# Side-chain swaps in a minibinder against a phage tail assembly protein

The target is a phage tail assembly protein from Sphingomonadaceae.

Target sequence: MELNDQMPSVDDLPEEMVITFRKLLTLGEISYDQIVLREPTALQVTQWDKLSGVEADIVAVSIVSGIPKPAVEKLPIRDLIKASRFIASFLG

Starting binder sequence: SKKEIIEEIAEFIKELIEALEETGDMEEVRERLKEALEKLKKYKDAEFGFVKSRIKKAINSENVENMMADLETFVFGIEFIIEEMD

Here is the predicted structure of the unmutated complex.
């Protein structure tokens, strides 16, 4: 990440993004009714910066949201892309 | 003109995908991506944050398969942005 590519002001981006599911996202005994995303930390970014494509998007969303990867893999593609785009907007 | 710039970026990335499929020349694609990134440094809007982030991601791809995957998801993401600007 370049030093000059810091996130725009708070007014330009929300502090968090919430995606609420119409149907519960279920993994074993645990169910998720939403994803909550915030700006990633540098440590979090290191966990997916070597991955590519959809795999990178899935892992990034999992790490930032705290939702296990197998559950994130069940997301509709449009929700995954919206979530991944929000995360990426901080890294430009 | 923001929408027009983003549309031009989408077309540019699609051309890079075609070139990479034909030649496998990652270095040429990286060079073109770096030039684009330099031209985009002046734009600070949130949409350009995503765009610049994905250009950097593709520059740093480890192999042709990874670079192709990164460029393809990049185009997909841009198309969502373009839809939202209408």
């Amino acid at each position: 990440m370049e030093l000059n590519d810091q996130m725009p002001s708070v007014d330009d981006l929300p502090e968090e993004m919430v995606i609420t599911f119409r149907k519960l996202l279920t993994l074993g005994e645990i169910s998720y009714d939403q994803i909550v995303l915030r700006e990633p930390t540098a440590l979090q970014v290191t966990q997916w910066d070597k991955l590519s494509g959809v795999e990178a998007d899935i892992v990034a969303v999992s790490i930032v949201s705290g939702i296990p990867k197998p559950a994130v893999e069940k997301l509709p593609i449009r929700d995954l892309i919206k979530a991944s785009r929000f995360i990426a907007s901080f890294l430009g | 003109s923001k929408k027009e710039i983003i549309e031009e970026i989408a077309e540019f990335i699609k051309e890079l995908i075609e070139a990479l499929e034909e030649t496998g020349d990652m270095e040429e694609v990286r060079e073109r991506l770096k030039e684009a990134l330099e031209k985009l440094k002046k734009y600070k809007d949130a949409e350009f944050g995503f765009v610049k982030s994905r250009i950097k991601k593709a520059i740093n791809s480890e192999n042709v398969e990874n670079m192709m995957a990164d460029l393809e998801t990049f185009v997909f993401g841009i198309e969502f942005i373009i839809e939202e600007m209408d």

Binding has not been measured, and all structures and outcomes described here are computational predictions.

## Helices 3 and 4 and a neighbouring loop

If the binder swap D45->E were made, binding would probably be about unchanged. This loop residue only grazes target P8, whereas the longer glutamate rests against target M7, and binder K44 gains a backbone hydrogen bond with target V10. These additions bring no evident benefit, and the starting design remains the running best.

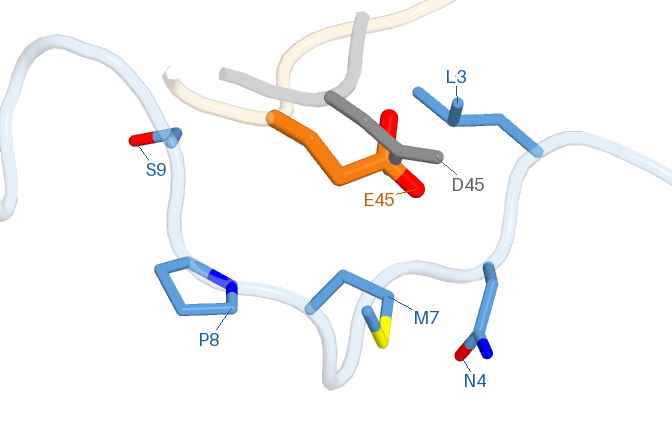
D45->E, with the old side chain in gray, the new one in orange and target residues, including M7 and P8, in blue. Throughout, dashed lines are the polar contacts of just the one model drawn; a bond that most other predictions lack is treated as absent in the text.

D70->P yields a binder predicted to grip the target far less firmly than the running best. On helix 4, D70 lies against target S52 and hydrogen-bonds to it and to the backbone of target G53. The variant has no reliable pose. Proline lacks the polar group for these bonds and may also distort the helix.

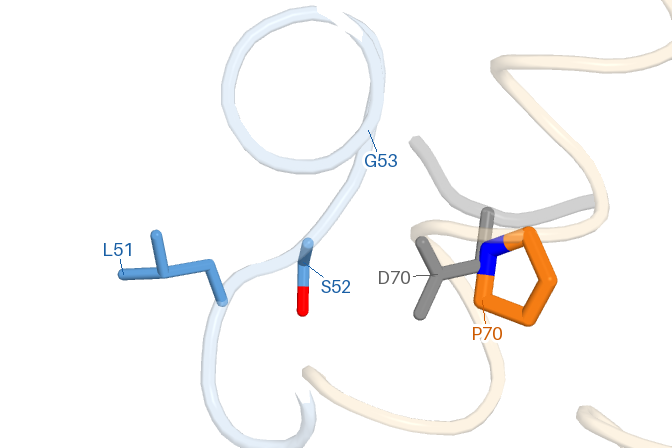
D70->P beside target L51, S52 and G53.

Once R54->H is made, the binder is expected to hold the target much more loosely. R54, on helix 3, forms a salt bridge with target D57 and a hydrogen bond with target S84. Histidine is shorter and mostly uncharged, which may be why the variant cannot be placed with confidence.

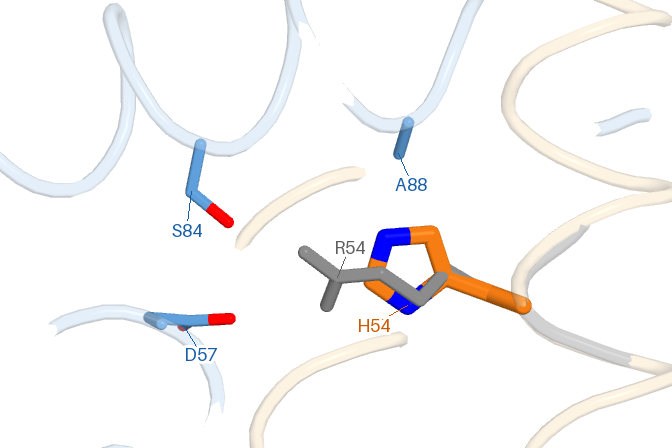
R54->H laid onto the earlier design's pose, with target D57, S84 and A88.

For the F50->L variant, predicted binding is far worse. F50 projects from helix 3 against R85 and A88 on a target helix. With leucine the binding arrangement becomes uncertain, suggesting that hydrophobicity alone cannot replace a broad aromatic ring.

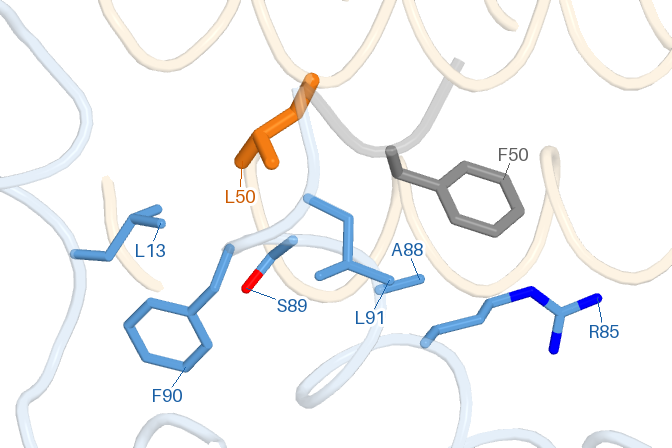
F50->L near target R85, A88 and S89.

If K57->I were made, binding would probably be severely compromised. K57 reaches from helix 3 to hydrogen-bond with the backbone of target loop residues D49 and L51. The short, branched isoleucine side chain cannot donate such bonds, a plausible reason why no dependable complex emerges.

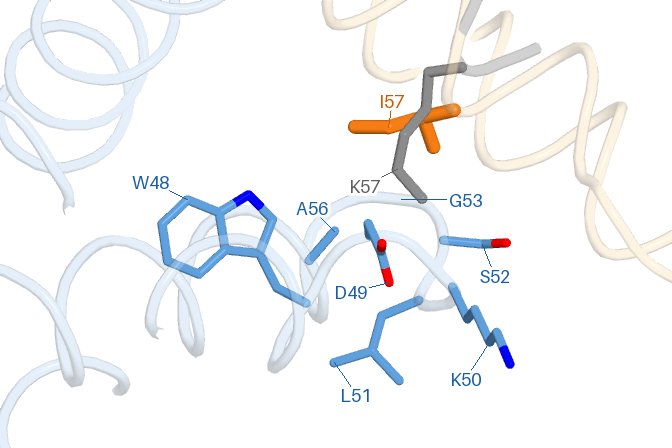
K57->I beside the target loop containing D49 and L51.

## Along the target's C-terminal helix

A46->Q yields a binder predicted to grip the target more firmly than the running best. On helix 3, alanine touches target L13. Glutamine keeps that contact and extends to target S89, which binder F50 now also meets. A longer polar side chain seems well suited to reaching this serine. The swap is carried forward.

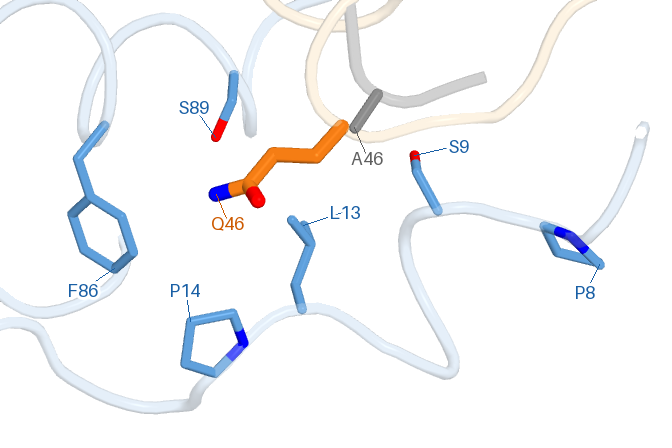
A46->Q with target L13, F86 and S89.

Once I81->A is added, the binder is expected to hold the target more tightly still. Both side chains on helix 4 sit against target R85, and binder F50 loses its contact with target A88, so the contacts do not explain the gain. The running best now carries A46->Q/I81->A.

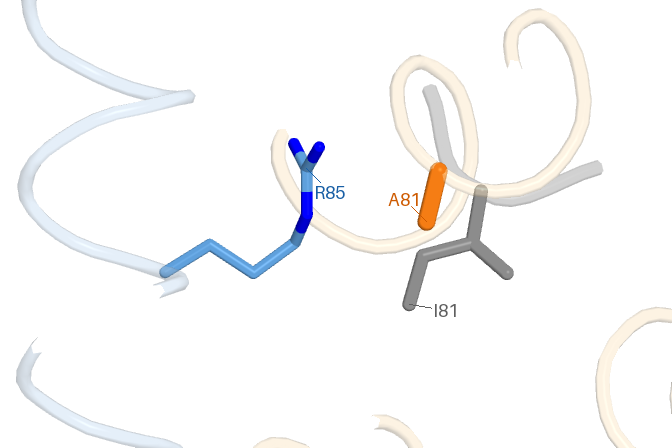
The binder swap I81->A beside target R85.

For the G49->D variant, modelled binding is much worse. G49, on helix 3, shares a backbone hydrogen bond with the target's last residue, G92. The variant finds no convincing pose, perhaps because so close an approach leaves little room for a charged side chain.

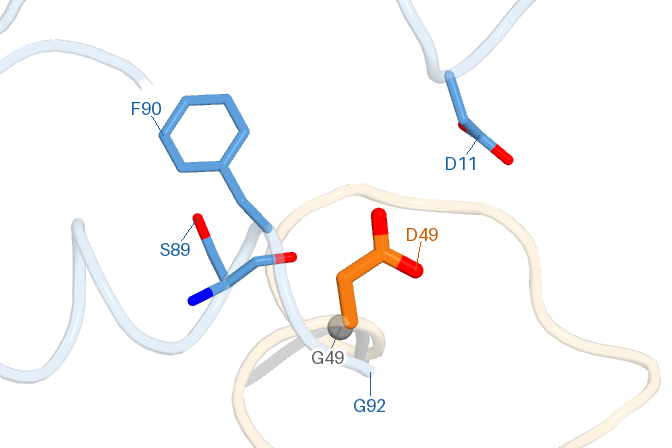
G49->D laid onto the earlier design's pose, near target S89, F90 and G92.

If G77->I were made, binding would probably be greatly weakened. Glycine on helix 4 scarcely reaches target I81 and R85, while isoleucine presses against both. Binder F76 also gains packing with target I77 and I81, but binder A81 loses target R85. The added contacts do not help, possibly because bulk here disturbs how the helices sit together.

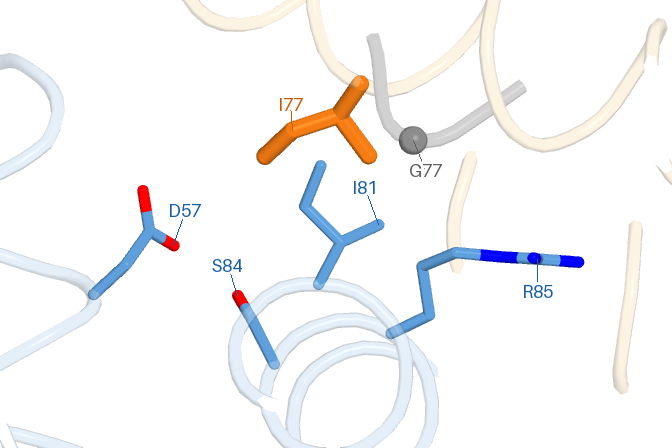
G77->I facing target I81, S84 and R85.

K56->F yields a binder with a weaker predicted grip than the running best. The lysine, on helix 3, hydrogen-bonds to the backbone of target G92, whereas phenylalanine makes no lasting contact with the target. Losing that polar link may account for the decline.

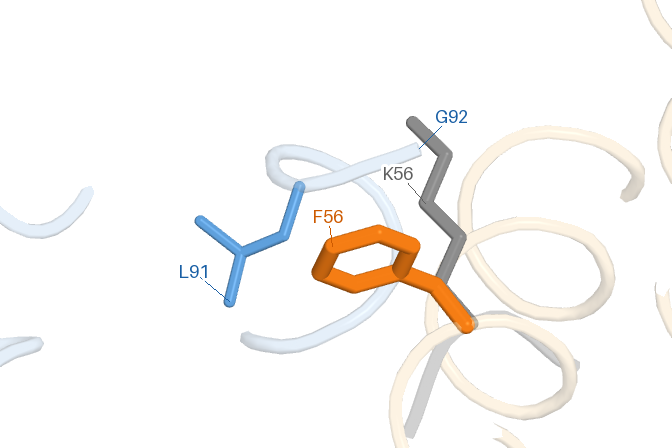
K56->F near target L91 and G92.

Once F76->L is made, the binder is expected to grip more tightly. In the running best, this helix 4 phenylalanine only brushes target I81, while leucine settles against it. The smaller aliphatic side chain appears to fit this hydrophobic spot better. The running best becomes A46->Q/F76->L/I81->A.

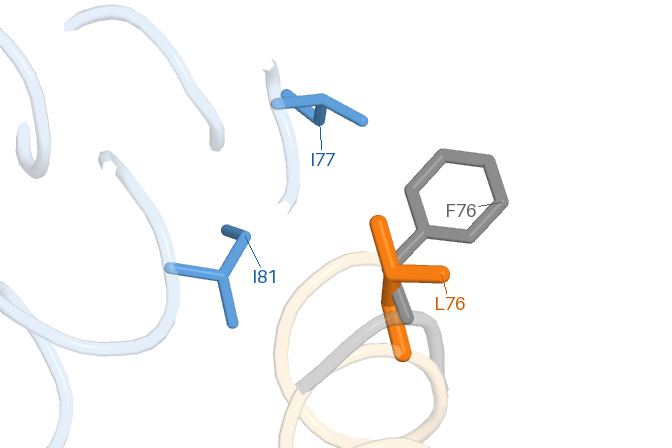
F76->L opposite target I77 and I81.

For the S53->A variant, predicted binding is essentially no different. Alanine preserves the packing of this helix 3 position against target A88 and L91 but gives up serine's hydrogen bond to the A88 backbone. The hydroxyl therefore seems dispensable, although the running best keeps serine.

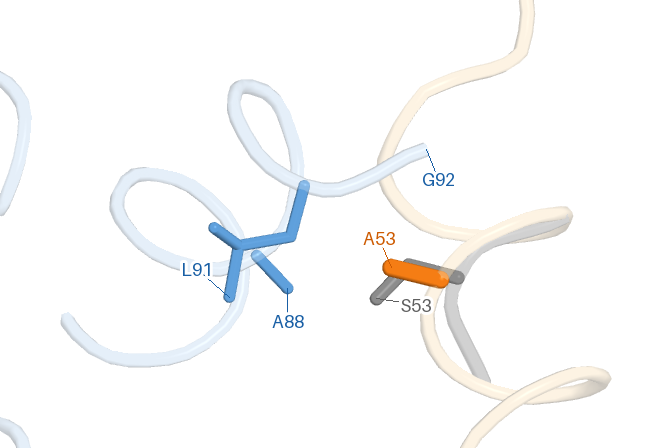
S53->A with target A88, L91 and G92.

## The target's central loop and the adjacent helix face

If D70->N were made, binding would probably be little affected. Asparagine reproduces aspartate's packing on target S52 and its hydrogen bonds to S52 and the G53 backbone. Taken with the proline result, this suggests that compact hydrogen-bonding geometry matters more than negative charge. The binder retains D70.

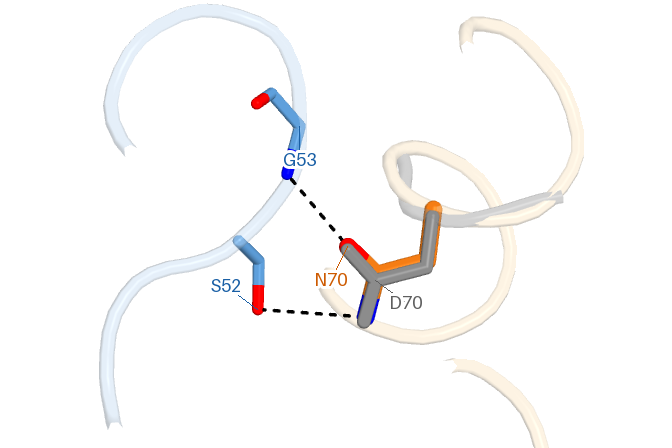
D70->N beside target S52 and G53.

D70->Y yields a binder predicted to grip far less firmly than the running best. No trustworthy pose replaces the contacts with target S52 and G53. Tyrosine can form hydrogen bonds, but its ring is probably too large for a site that accepts aspartate and asparagine.

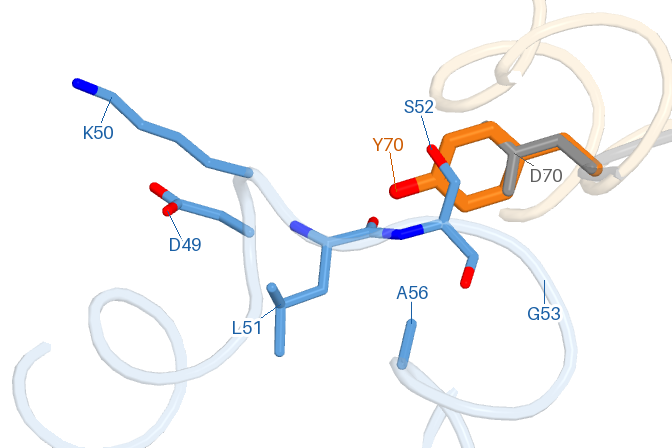
D70->Y laid onto the earlier design's pose, near target L51, S52 and G53.

Once F50->Y is made, the binder is expected to hold on about as tightly as the running best. Tyrosine keeps the ring's contacts with target R85 and S89 and adds target A88, while binder T73 loses target V54. Set against leucine, this supports a preference for an aromatic ring. F50 stays in place.

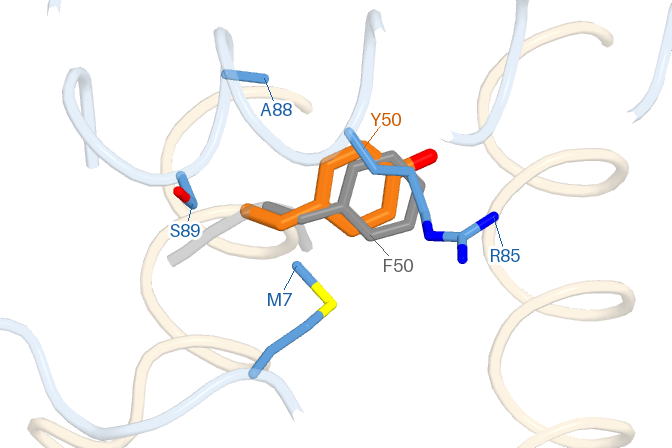
F50->Y with target R85, A88 and S89.

For the K57->Y variant, computed binding is far worse. Lysine bonds to the backbone of target D49 and L51, whereas tyrosine bonds to that of target W48 and L51 and lies against D49 and L51. Binder T73 loses target V54, but it also does so with F50->Y at no evident cost. Since isoleucine fares badly too, the loop's carbonyls may favor lysine's flexible, positively charged tip.

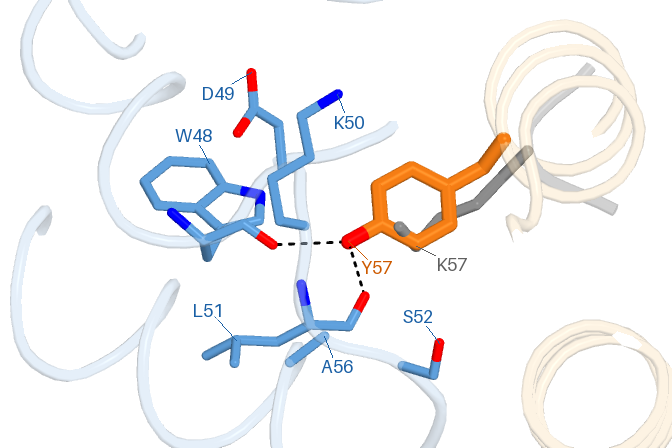
K57->Y beside target W48, D49 and L51.

## The complete interface

The best design overall carries A46->Q/F76->L/I81->A. It is predicted to bind far better than the starting design, and its interface is modelled with confidence.

Final binder sequence: SKKEIIEEIAEFIKELIEALEETGDMEEVRERLKEALEKLKKYKDQEFGFVKSRIKKAINSENVENMMADLETFVLGIEFAIEEMD

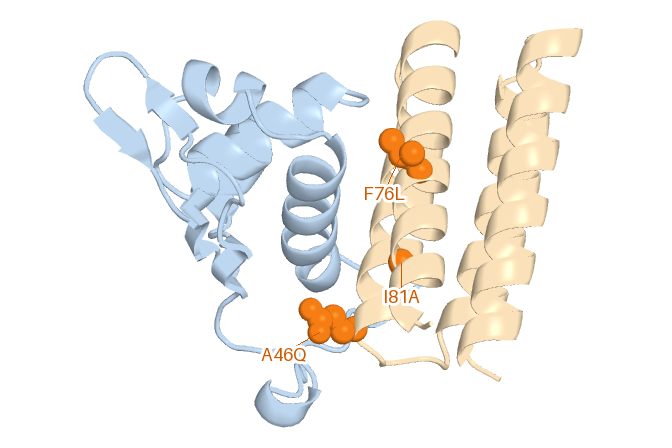
The whole final complex, with the target in pale blue, the binder in pale orange and the side chains changed by A46->Q/F76->L/I81->A as orange spheres.

In this complex, binder Q46 also hydrogen-bonds to target S89. On helix 4, binder N66 meets target S52, binder T73 covers target G53 and V54, and binder F80 rests on target R78 and I81. Binder E83 and E84 form salt bridges with target R78 and R85, respectively. No variant tests these helix 4 residues, so their individual importance is unknown.

On binder helix 3, the predictions favor an aromatic ring at 50, arginine at 54 for target D57 and S84, and lysine at 57 for the target's loop backbone. They prefer glutamine to alanine at 46 and accept either serine or alanine at 53. Lysine is preferred to phenylalanine at 56, although its bond to target G92 is not evident in the final complex. On binder helix 4, they favor aspartate or asparagine at 70, leucine at 76, and small residues at 77 and 81.

The predictions argue against aspartate in place of binder G49, isoleucine at 77, and proline or tyrosine at 70, as well as against giving up the ring at 50 or the long basic side chains at 54 and 57. Overall, they favor side chains whose size and polarity match the local target surface over those that simply add contacts.